# Side-chain requirements of a nanobody interface on a Rieske domain-containing protein

Binding a surface that mixes exposed rings with charged and polar groups requires a binder to cover the greasy patches without leaving the polar ones unpartnered. A nanobody (VHH) faced this problem on a Rieske domain-containing protein from Streptomycetaceae, whose sequence here may represent a single domain.

Target sequence: MGSIGTARLLICNGGESALELTVEPWAETHQLLPKQTWVVVTHSPAADGSWSGTLRKNQPLQVDHRPESITVWVNGNCFHLSDADENVIDSADWHCPAQGAFS

Starting nanobody: QVQLVESGGGLVQAGGSLRLSCAASGFTFPIWFIRWYRQAPGKEREWVAAINWDTGITYYADSVKGRFTISRDNAKNTVYLQMNSLKPEDTAVYYCNVISEDEYGNPQEYWGQGTQVTVSA

Predicted complex (target, then binder):
Amino acid sequence: MGSIGTARLLICNGGESALELTVEPWAETHQLLPKQTWVVVTHSPAADGSWSGTLRKNQPLQVDHRPESITVWVNGNCFHLSDADENVIDSADWHCPAQGAFS
Amino acid sequence: QVQLVESGGGLVQAGGSLRLSCAASGFTFPIWFIRWYRQAPGKEREWVAAINWDTGITYYADSVKGRFTISRDNAKNTVYLQMNSLKPEDTAVYYCNVISEDEYGNPQEYWGQGTQVTVSA
């Protein structure tokens, strides 16, 4: 079984005001408008697809929510941010294990 | 007590190199990332590079990719920023930044005092 460790997180702003969404550690900040759903994808650099690292209990992602903001802490070596229709919003994919397999 | 000690700043000609160090001590909870930020006069502080403390995965802002390298020495709890091919626009105060859990497992930020890097034309 050859696999790339992949984690996906759907974030929907169900409220009535914009939320500031930040993807760390890249410090990439965006505005998630009311009723928008975005998808954060990250990949593990480990050859066996496992997750390891300092995020609590080796989680691929951690979300910290505040009244006007969301921070997504990423444990992988890349992130891919898209809307619900798969339109790309932003990414940091230098050395991404999935990029080389599908480009 | 938590301490972050930066060193290695100075004056260098364009095209030159410097190596910054950040020695981290006093953390009792897991460190997630150690990062470098910089702030030029009259500008906002901007992220430069990061390293995942356990995995060693490195991350770079587009403006420094290929020129700067972040690395670690876990035995000394020290992170380095090797800066090559320096440009006048790299002139800034460089800050070490640590993300560590607090006692509840939530991420907290810690900042060093900064070290000046000046790149002359």
């Amino acid at each position: 079984m050859g696999s790339i460790g992949t984690a996906r997180l759907l974030i929907c702003n169900g409220g009535e005001s914009a939320l500031e969404l930040t993807v760390e550690p890249w410090a990439e900040t965006h505005q998630l408008l009311p009723k928008q759903t975005w998808v954060v994808v990250t990949h593990s650099p480990a050859a066996d697809g496992s997750w390891s690292g300092t995020l609590r209990k080796n989680q691929p992602l951690q979300v910290d929510h505040r009244p006007e903001s969301i921070t997504v802490w990423v444990n992988g070596n890349c992130f891919h941010l898209s809307d619900a229709d798969e339109n790309v919003i932003d990414s940091a994919d230098w050395h991404c294990p999935a990029q080389g397999a599908f480009s | 007590q938590v301490q972050l000690v930066e060193s290695g700043g100075g004056l260098v000609q364009a095209g030159g190199s410097l190596r910054l160090s950040c020695a981290a001590s006093g953390f009792t909870f897991p460190i997630w990332f150690i990062r470098w930020y910089r702030q030029a006069p009259g500008k906002e502080r901007e992220w430069v590079a990061a390293i995942n403390w356990d995995t060693g995965i490195t991350y770079y802002a587009d403006s420094v990719k290929g020129r700067f390298t972040i690395s670690r020495d876990n035995a000394k709890n020290t992170v380095y920023l090797q800066m090559n091919s320096l440009k006048p626009e790299d002139t800034a105060v460089y800050y070490c930044n640590v993300i560590s859990e607090d006692e509840y497992g939530n991420p907290q930020e810690y900042w060093g005092q900064g070290t000046q890097v000046t790149v002359s034309a």

All structures and effects on binding were computed predictions, and none was measured. Residues are numbered sequentially along each chain, without an antibody numbering scheme. Each variant was compared with the template, the best design up to that point. Residues belong to the nanobody unless assigned to the target.

In the starting model, Trp32 and Phe33 of CDR1 lay against target Leu55 and Trp73, while Arg35 formed a salt bridge with target Glu24. Framework Trp47 and CDR2 Tyr59 covered target Pro25 and Trp26, and CDR3 reached target Arg56, Asp64 and Trp73.

## The surface around target Pro25, Leu55 and Trp73

F33M underperformed the starting design in silico by a wide margin. Phe33 had packed against target Pro25, Leu55 and Trp73, whereas methionine reached only Pro25, and Ile57 also lost contact with target Asn77. A flexible chain was probably a poor substitute for a flat ring spanning these residues.

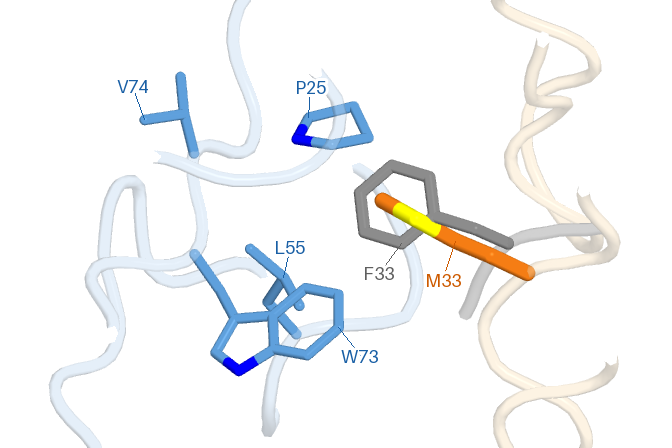
F33M is shown with target Pro25, Leu55, Trp73 and Val74, with the old side chain gray, the new one orange and target residues blue. Here and below, any dashes link polar atoms that lie close in one sampled model; the discussion ignores those that don't recur across predictions.

A50G/D54A/I99T/E101L outperformed the starting design in silico and became the template. In CDR2, Gly50 gave up the contact with target Pro25, and position 54 exchanged target Gly53 and Thr54 for Leu55. In CDR3, Thr99 stayed on target Trp73, and Leu101 packed against target Leu55 and Arg56, where glutamate had only grazed the surface. Pro30 also gained target Leu55, while Trp32 left target Thr54 and hydrogen-bonded to target Asn75. Replacing acidic groups with nonpolar ones near a leucine plausibly helped, although no mutation was isolated.

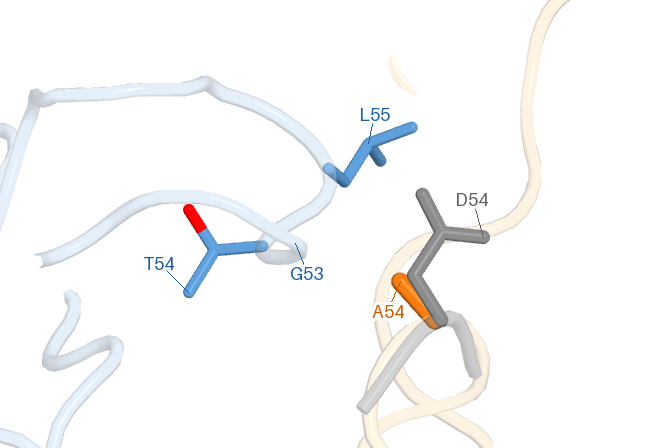
D54A is shown with target Gly53, Thr54 and Leu55.

T99S fell far short of the template in silico. Thr99 had rested on target Trp73, and with serine no reliable binding pose emerged. Serine lacks only a methyl group, suggesting that the branched, partly nonpolar shape shared by threonine and the original isoleucine mattered against the indole ring.

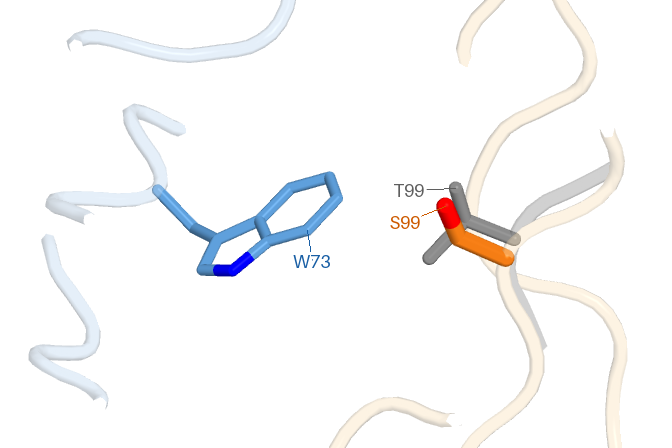
T99S is shown with target Trp73.

Y59I also underperformed heavily in silico, leaving the pose uncertain. Tyr59 had packed against target Pro25, Trp26 and Asn77 and hydrogen-bonded to the backbone of target Gly76. Isoleucine offers neither the reach of the ring nor its hydroxyl, and either loss could have been responsible.

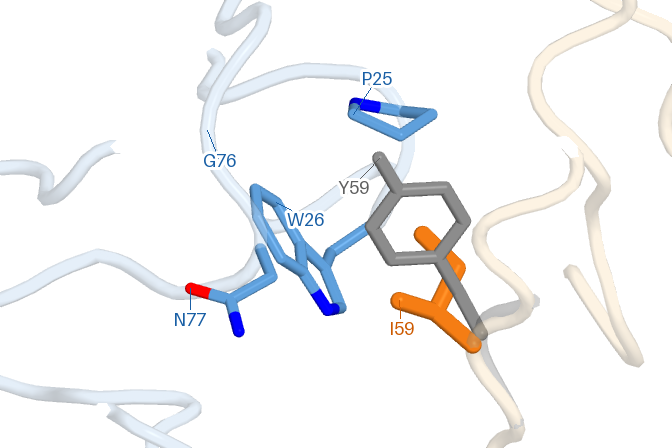
Y59I, laid onto the earlier design's pose, is shown with target Pro25, Trp26, Gly76 and Asn77.

## CDR1, CDR2 and the CDR3 rim

F29D/N106R outperformed the template in silico and was carried forward. Position 29 in CDR1 had no steady target contact before or after, and Arg106 in CDR3 lost the marginal contact of asparagine with target Gln62. Asp102 gained a backbone hydrogen bond to target Arg56, hinting at a loop adjustment, but contacts at the mutated positions did not explain the gain.

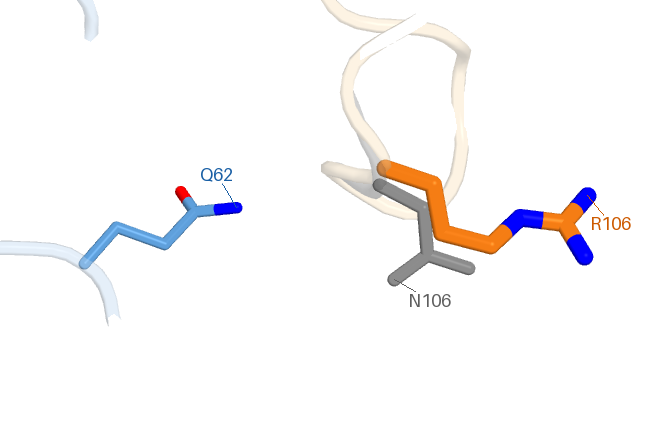
N106R is shown with target Gln62.

For P30T/N52Y/A54I/P107A, the outcome was severe underperformance in silico, with no dependable pose. Pro30 and Ala54 had lain against target Leu55, Asn52 had hydrogen-bonded to target Asn75, and Pro107 had packed on target Asp64 and Trp73. Larger CDR2 side chains may have crowded the site, or removing the prolines may have loosened the loops.

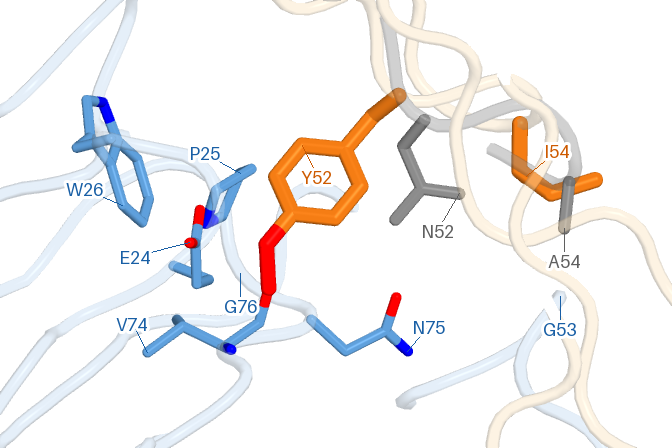
N52Y and A54I are shown with target Glu24, Pro25, Trp26, Gly53, Val74, Asn75 and Gly76.

F33Y/A54G/D102Y/P107K greatly underperformed in silico and could not be placed with confidence. It added a hydroxyl to the ring facing target Pro25 and Trp73, removed the methyl beside target Thr54 and Leu55, and changed the residue whose backbone bonded to target Arg56. Lysine also replaced the proline on target Asp64 and Trp73. The individual effects could not be separated.

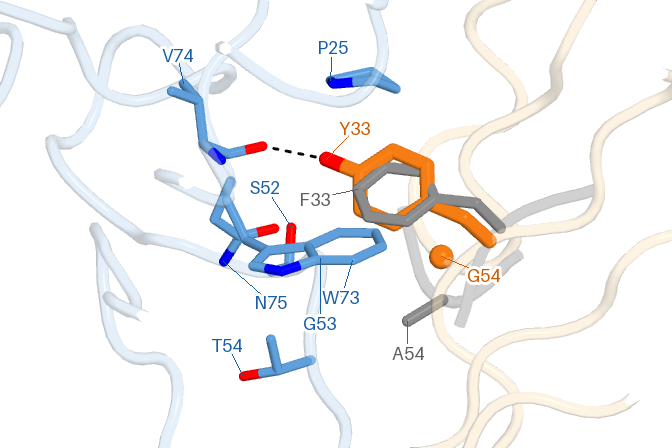
F33Y and A54G are shown with target Pro25, Ser52, Gly53, Thr54, Trp73, Val74 and Asn75.

## The contacts with target Trp73 and Glu24

F33E performed far below the template in silico, again without a credible pose. Phe33 had bridged target Pro25 and Trp73, where a carboxylate would probably shed water without finding a partner. Together with the methionine result, this pointed to a need for a nonpolar ring.

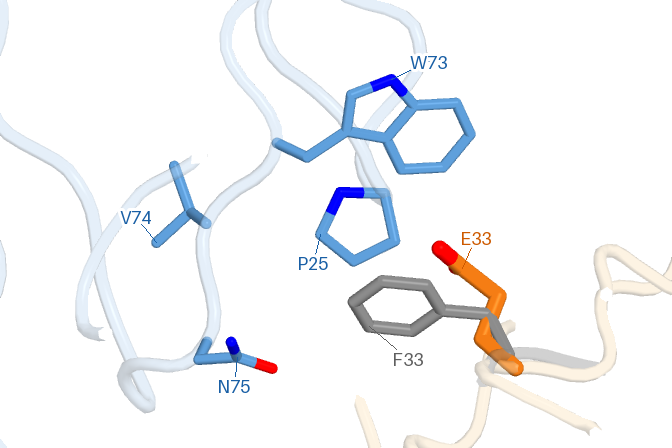
F33E, laid onto the earlier design's pose, is shown with target Pro25, Trp73, Val74 and Asn75.

With W32F, the design underperformed sharply in silico and its pose became unreliable. Trp32 had packed against target Leu55, Gln62, Trp73 and Asn75, also hydrogen-bonding to Asn75. Phenylalanine is smaller and lacks the indole NH, so aromatic character alone appeared insufficient.

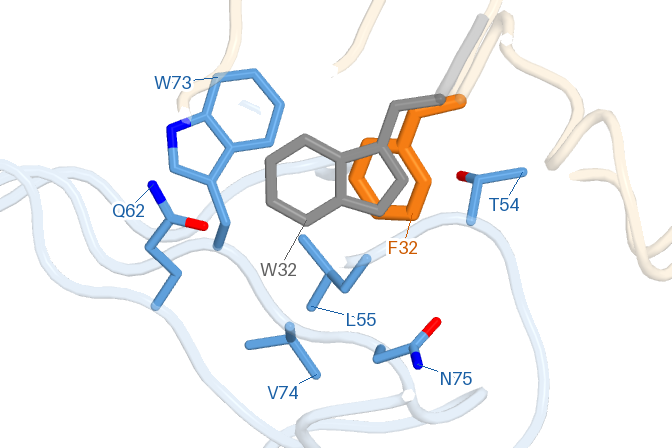
W32F is shown with target Thr54, Leu55, Gln62, Trp73, Val74 and Asn75.

R35K/Y59G/D102K/E109D underperformed by a large margin in silico and gave no trustworthy pose. Besides its salt bridge, Arg35 had bonded to the backbone of target Pro25 and packed on target Pro25 and Trp73, a combination lysine may not reproduce. Glycine removed the Tyr59 ring, Lys102 introduced positive charge near target Arg56, and Asp109 retained the negative charge that had lain close to target Glu24. Losing Tyr59 was a plausible contributor, given the isoleucine result.

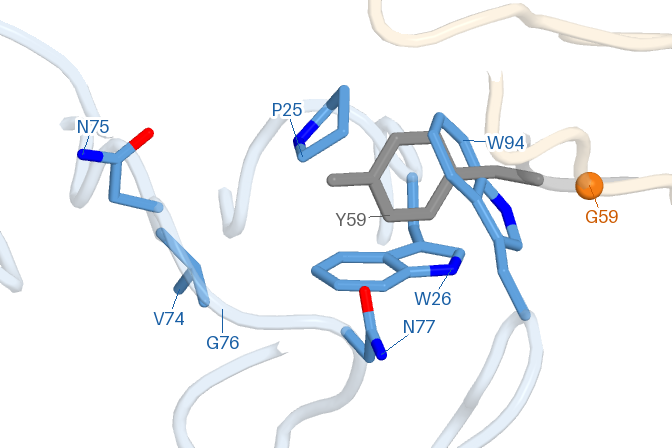
Y59G is shown with target Pro25, Trp26, Val74, Asn75, Gly76, Asn77 and Trp94.

## Target residues 53–56 and the charged positions

A54E/T99I/D102V/G105L trailed far behind the template in silico. Glu54 added packing on target Gly53 and hydrogen bonds to the backbone of target Thr54 and Leu55. Ile99 stayed on target Trp73, and Leu105 kept the backbone hydrogen bond that Gly105 made to target Gln62. Val102 lost the backbone bond to target Arg56, Tyr104 gained one, and Thr55 left target Thr54. These exchanges did not explain so large a loss, although burying an acid at position 54 may have been costly.

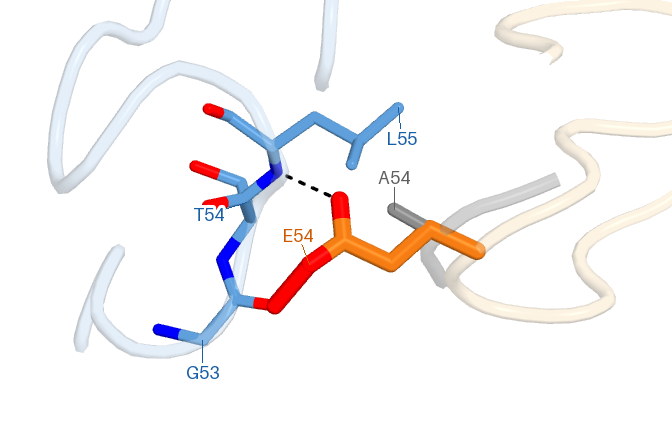
A54E is shown with target Gly53, Thr54 and Leu55.

R35L underperformed in silico, though less drastically. Leucine only brushed target Glu24 and Pro25, forfeiting the salt bridge, the hydrogen bond to the Pro25 backbone and the packing on target Trp73. Asp102 also lost its bond to target Arg56. The length and charged head of arginine both seemed useful here.

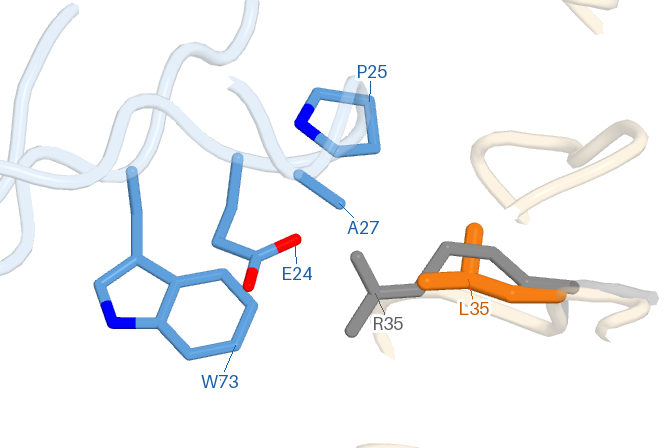
R35L is shown with target Glu24, Pro25, Ala27 and Trp73.

G105D outperformed the template in silico and replaced it. Asp105 preserved the backbone hydrogen bond to target Gln62 while adding packing and a salt bridge with target Arg56. The new charge pair probably outweighed the accompanying loss of the Asp102 backbone bond to that arginine.

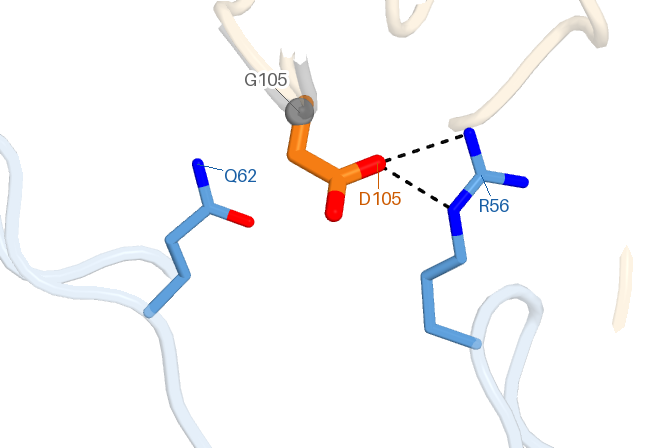
G105D is shown with target Arg56 and Gln62.

## The CDR1 face of the interface

I31Y/F33L/A54S/L101G underperformed the new template badly in silico, and no convincing pose was found. Ile31 had made only glancing contact with target Leu55, but Ala54 and Leu101 had packed against it, with Leu101 also reaching target Arg56. Thinning this nonpolar cover while removing the Phe33 ring from target Pro25 and Trp73 could account for the result.

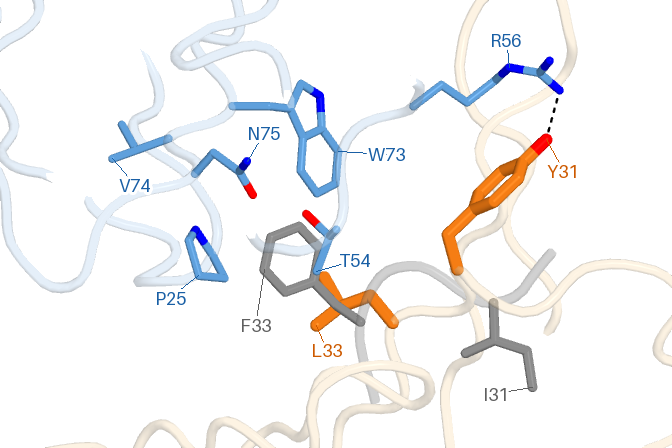
F33L and I31Y are shown with target Pro25, Thr54, Arg56, Trp73, Val74 and Asn75.

W32I/R35L produced a steep drop in performance in silico and an unresolved pose. It removed both the indole bonded to target Asn75 and the arginine paired with target Glu24. Because R35L alone had been milder in the previous template, the loss of Trp32 probably added to the damage.

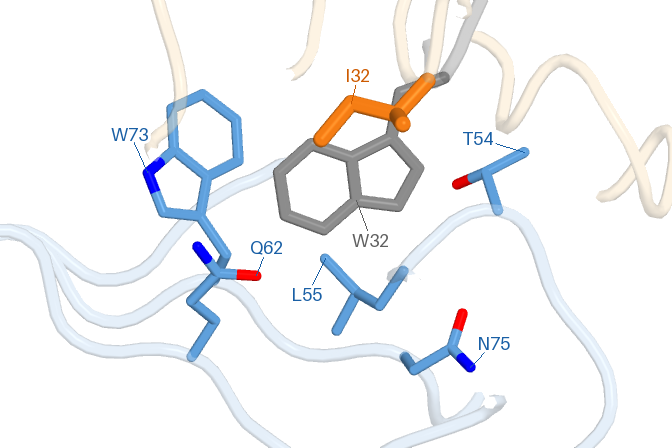
W32I is shown with target Thr54, Leu55, Gln62, Trp73 and Asn75.

W32Y/D105G likewise underperformed greatly in silico, without a reliable pose. Restoring Gly105 removed the side chain paired with target Arg56, but the previous template had held its pose with that glycine, which implicated W32Y. A phenol apparently could not match the way the indole covered target Leu55 and Trp73 while bonding to target Asn75.

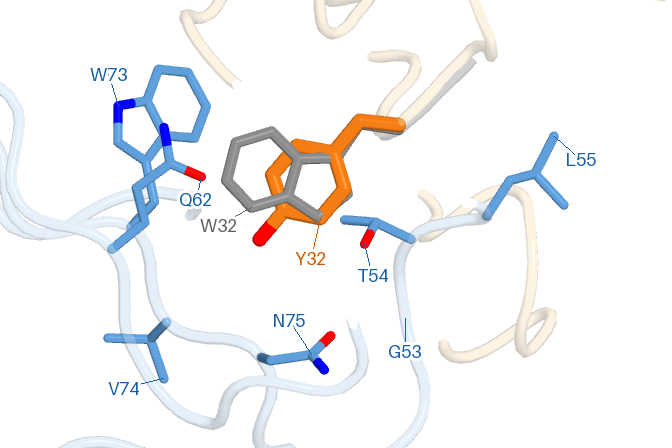
W32Y is shown with target Gly53, Thr54, Leu55, Gln62, Trp73, Val74 and Asn75.

W32D/R35L/N52R/P107L fell well below the template in silico, a large loss accompanied by a shifted pose. Asp32 formed a salt bridge with target Arg56 but left target Gln62, Trp73 and Asn75. Leu35 retained only packing on target Pro25, and framework Arg45 took over target Glu24. Arg52 added bonds to the backbone of target Asn75 and Gly76, while Leu107 traded target Asp64 for Arg56 and Gln62. Phe33 moved from target Pro25 and Trp73 to Trp94, suggesting that the new polar contacts did not compensate for displaced aromatic packing.

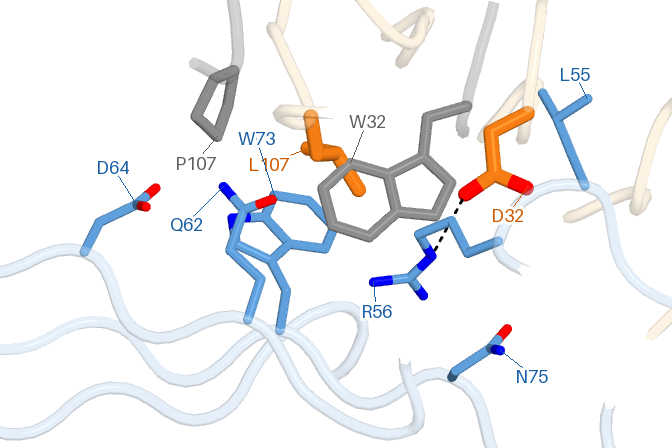
W32D and P107L are shown with target Leu55, Arg56, Gln62, Asp64, Trp73 and Asn75.

## The complete interface

The best design carried F29D/A50G/D54A/I99T/E101L/G105D/N106R. It far outperformed the starting nanobody in silico, and its interface was predicted with confidence.

Final nanobody: QVQLVESGGGLVQAGGSLRLSCAASGFTDPIWFIRWYRQAPGKEREWVAGINWATGITYYADSVKGRFTISRDNAKNTVYLQMNSLKPEDTAVYYCNVTSLDEYDRPQEYWGQGTQVTVSA

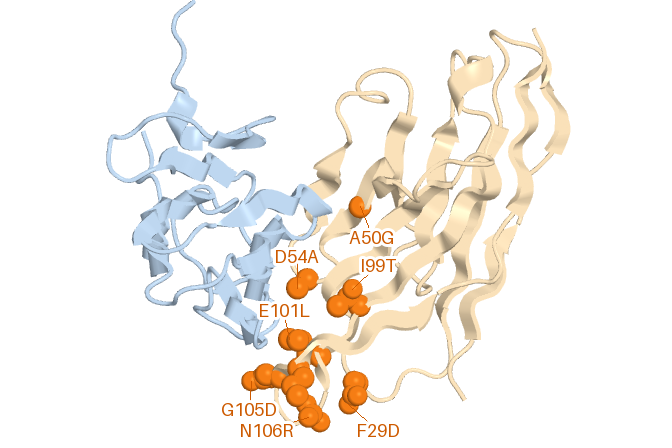
The final complex is shown with the target pale blue, the binder pale orange and side chains that differ from the start as orange spheres.

The predictions favored an aromatic core: tryptophan at 32 against target Leu55, Trp73 and Asn75, phenylalanine at 33 between target Pro25 and Trp73, and tyrosine at 59 beside target Trp26 and Gly76. Trp47, Asn52 and Pro107 supported this core, though none was varied alone. Target Trp73 appeared to want a branched neighbor at 99, and Ala54 and Leu101 appeared to suit target Leu55, on evidence from combined mutations.

Around the core, the predictions favored matched charges, with Arg35 facing target Glu24 and Asp105 facing target Arg56. They argued against replacing the core rings, even with similar aromatics, against trimming position 99 to serine, and against adding polar contacts at the expense of packing on target Pro25 and Trp73.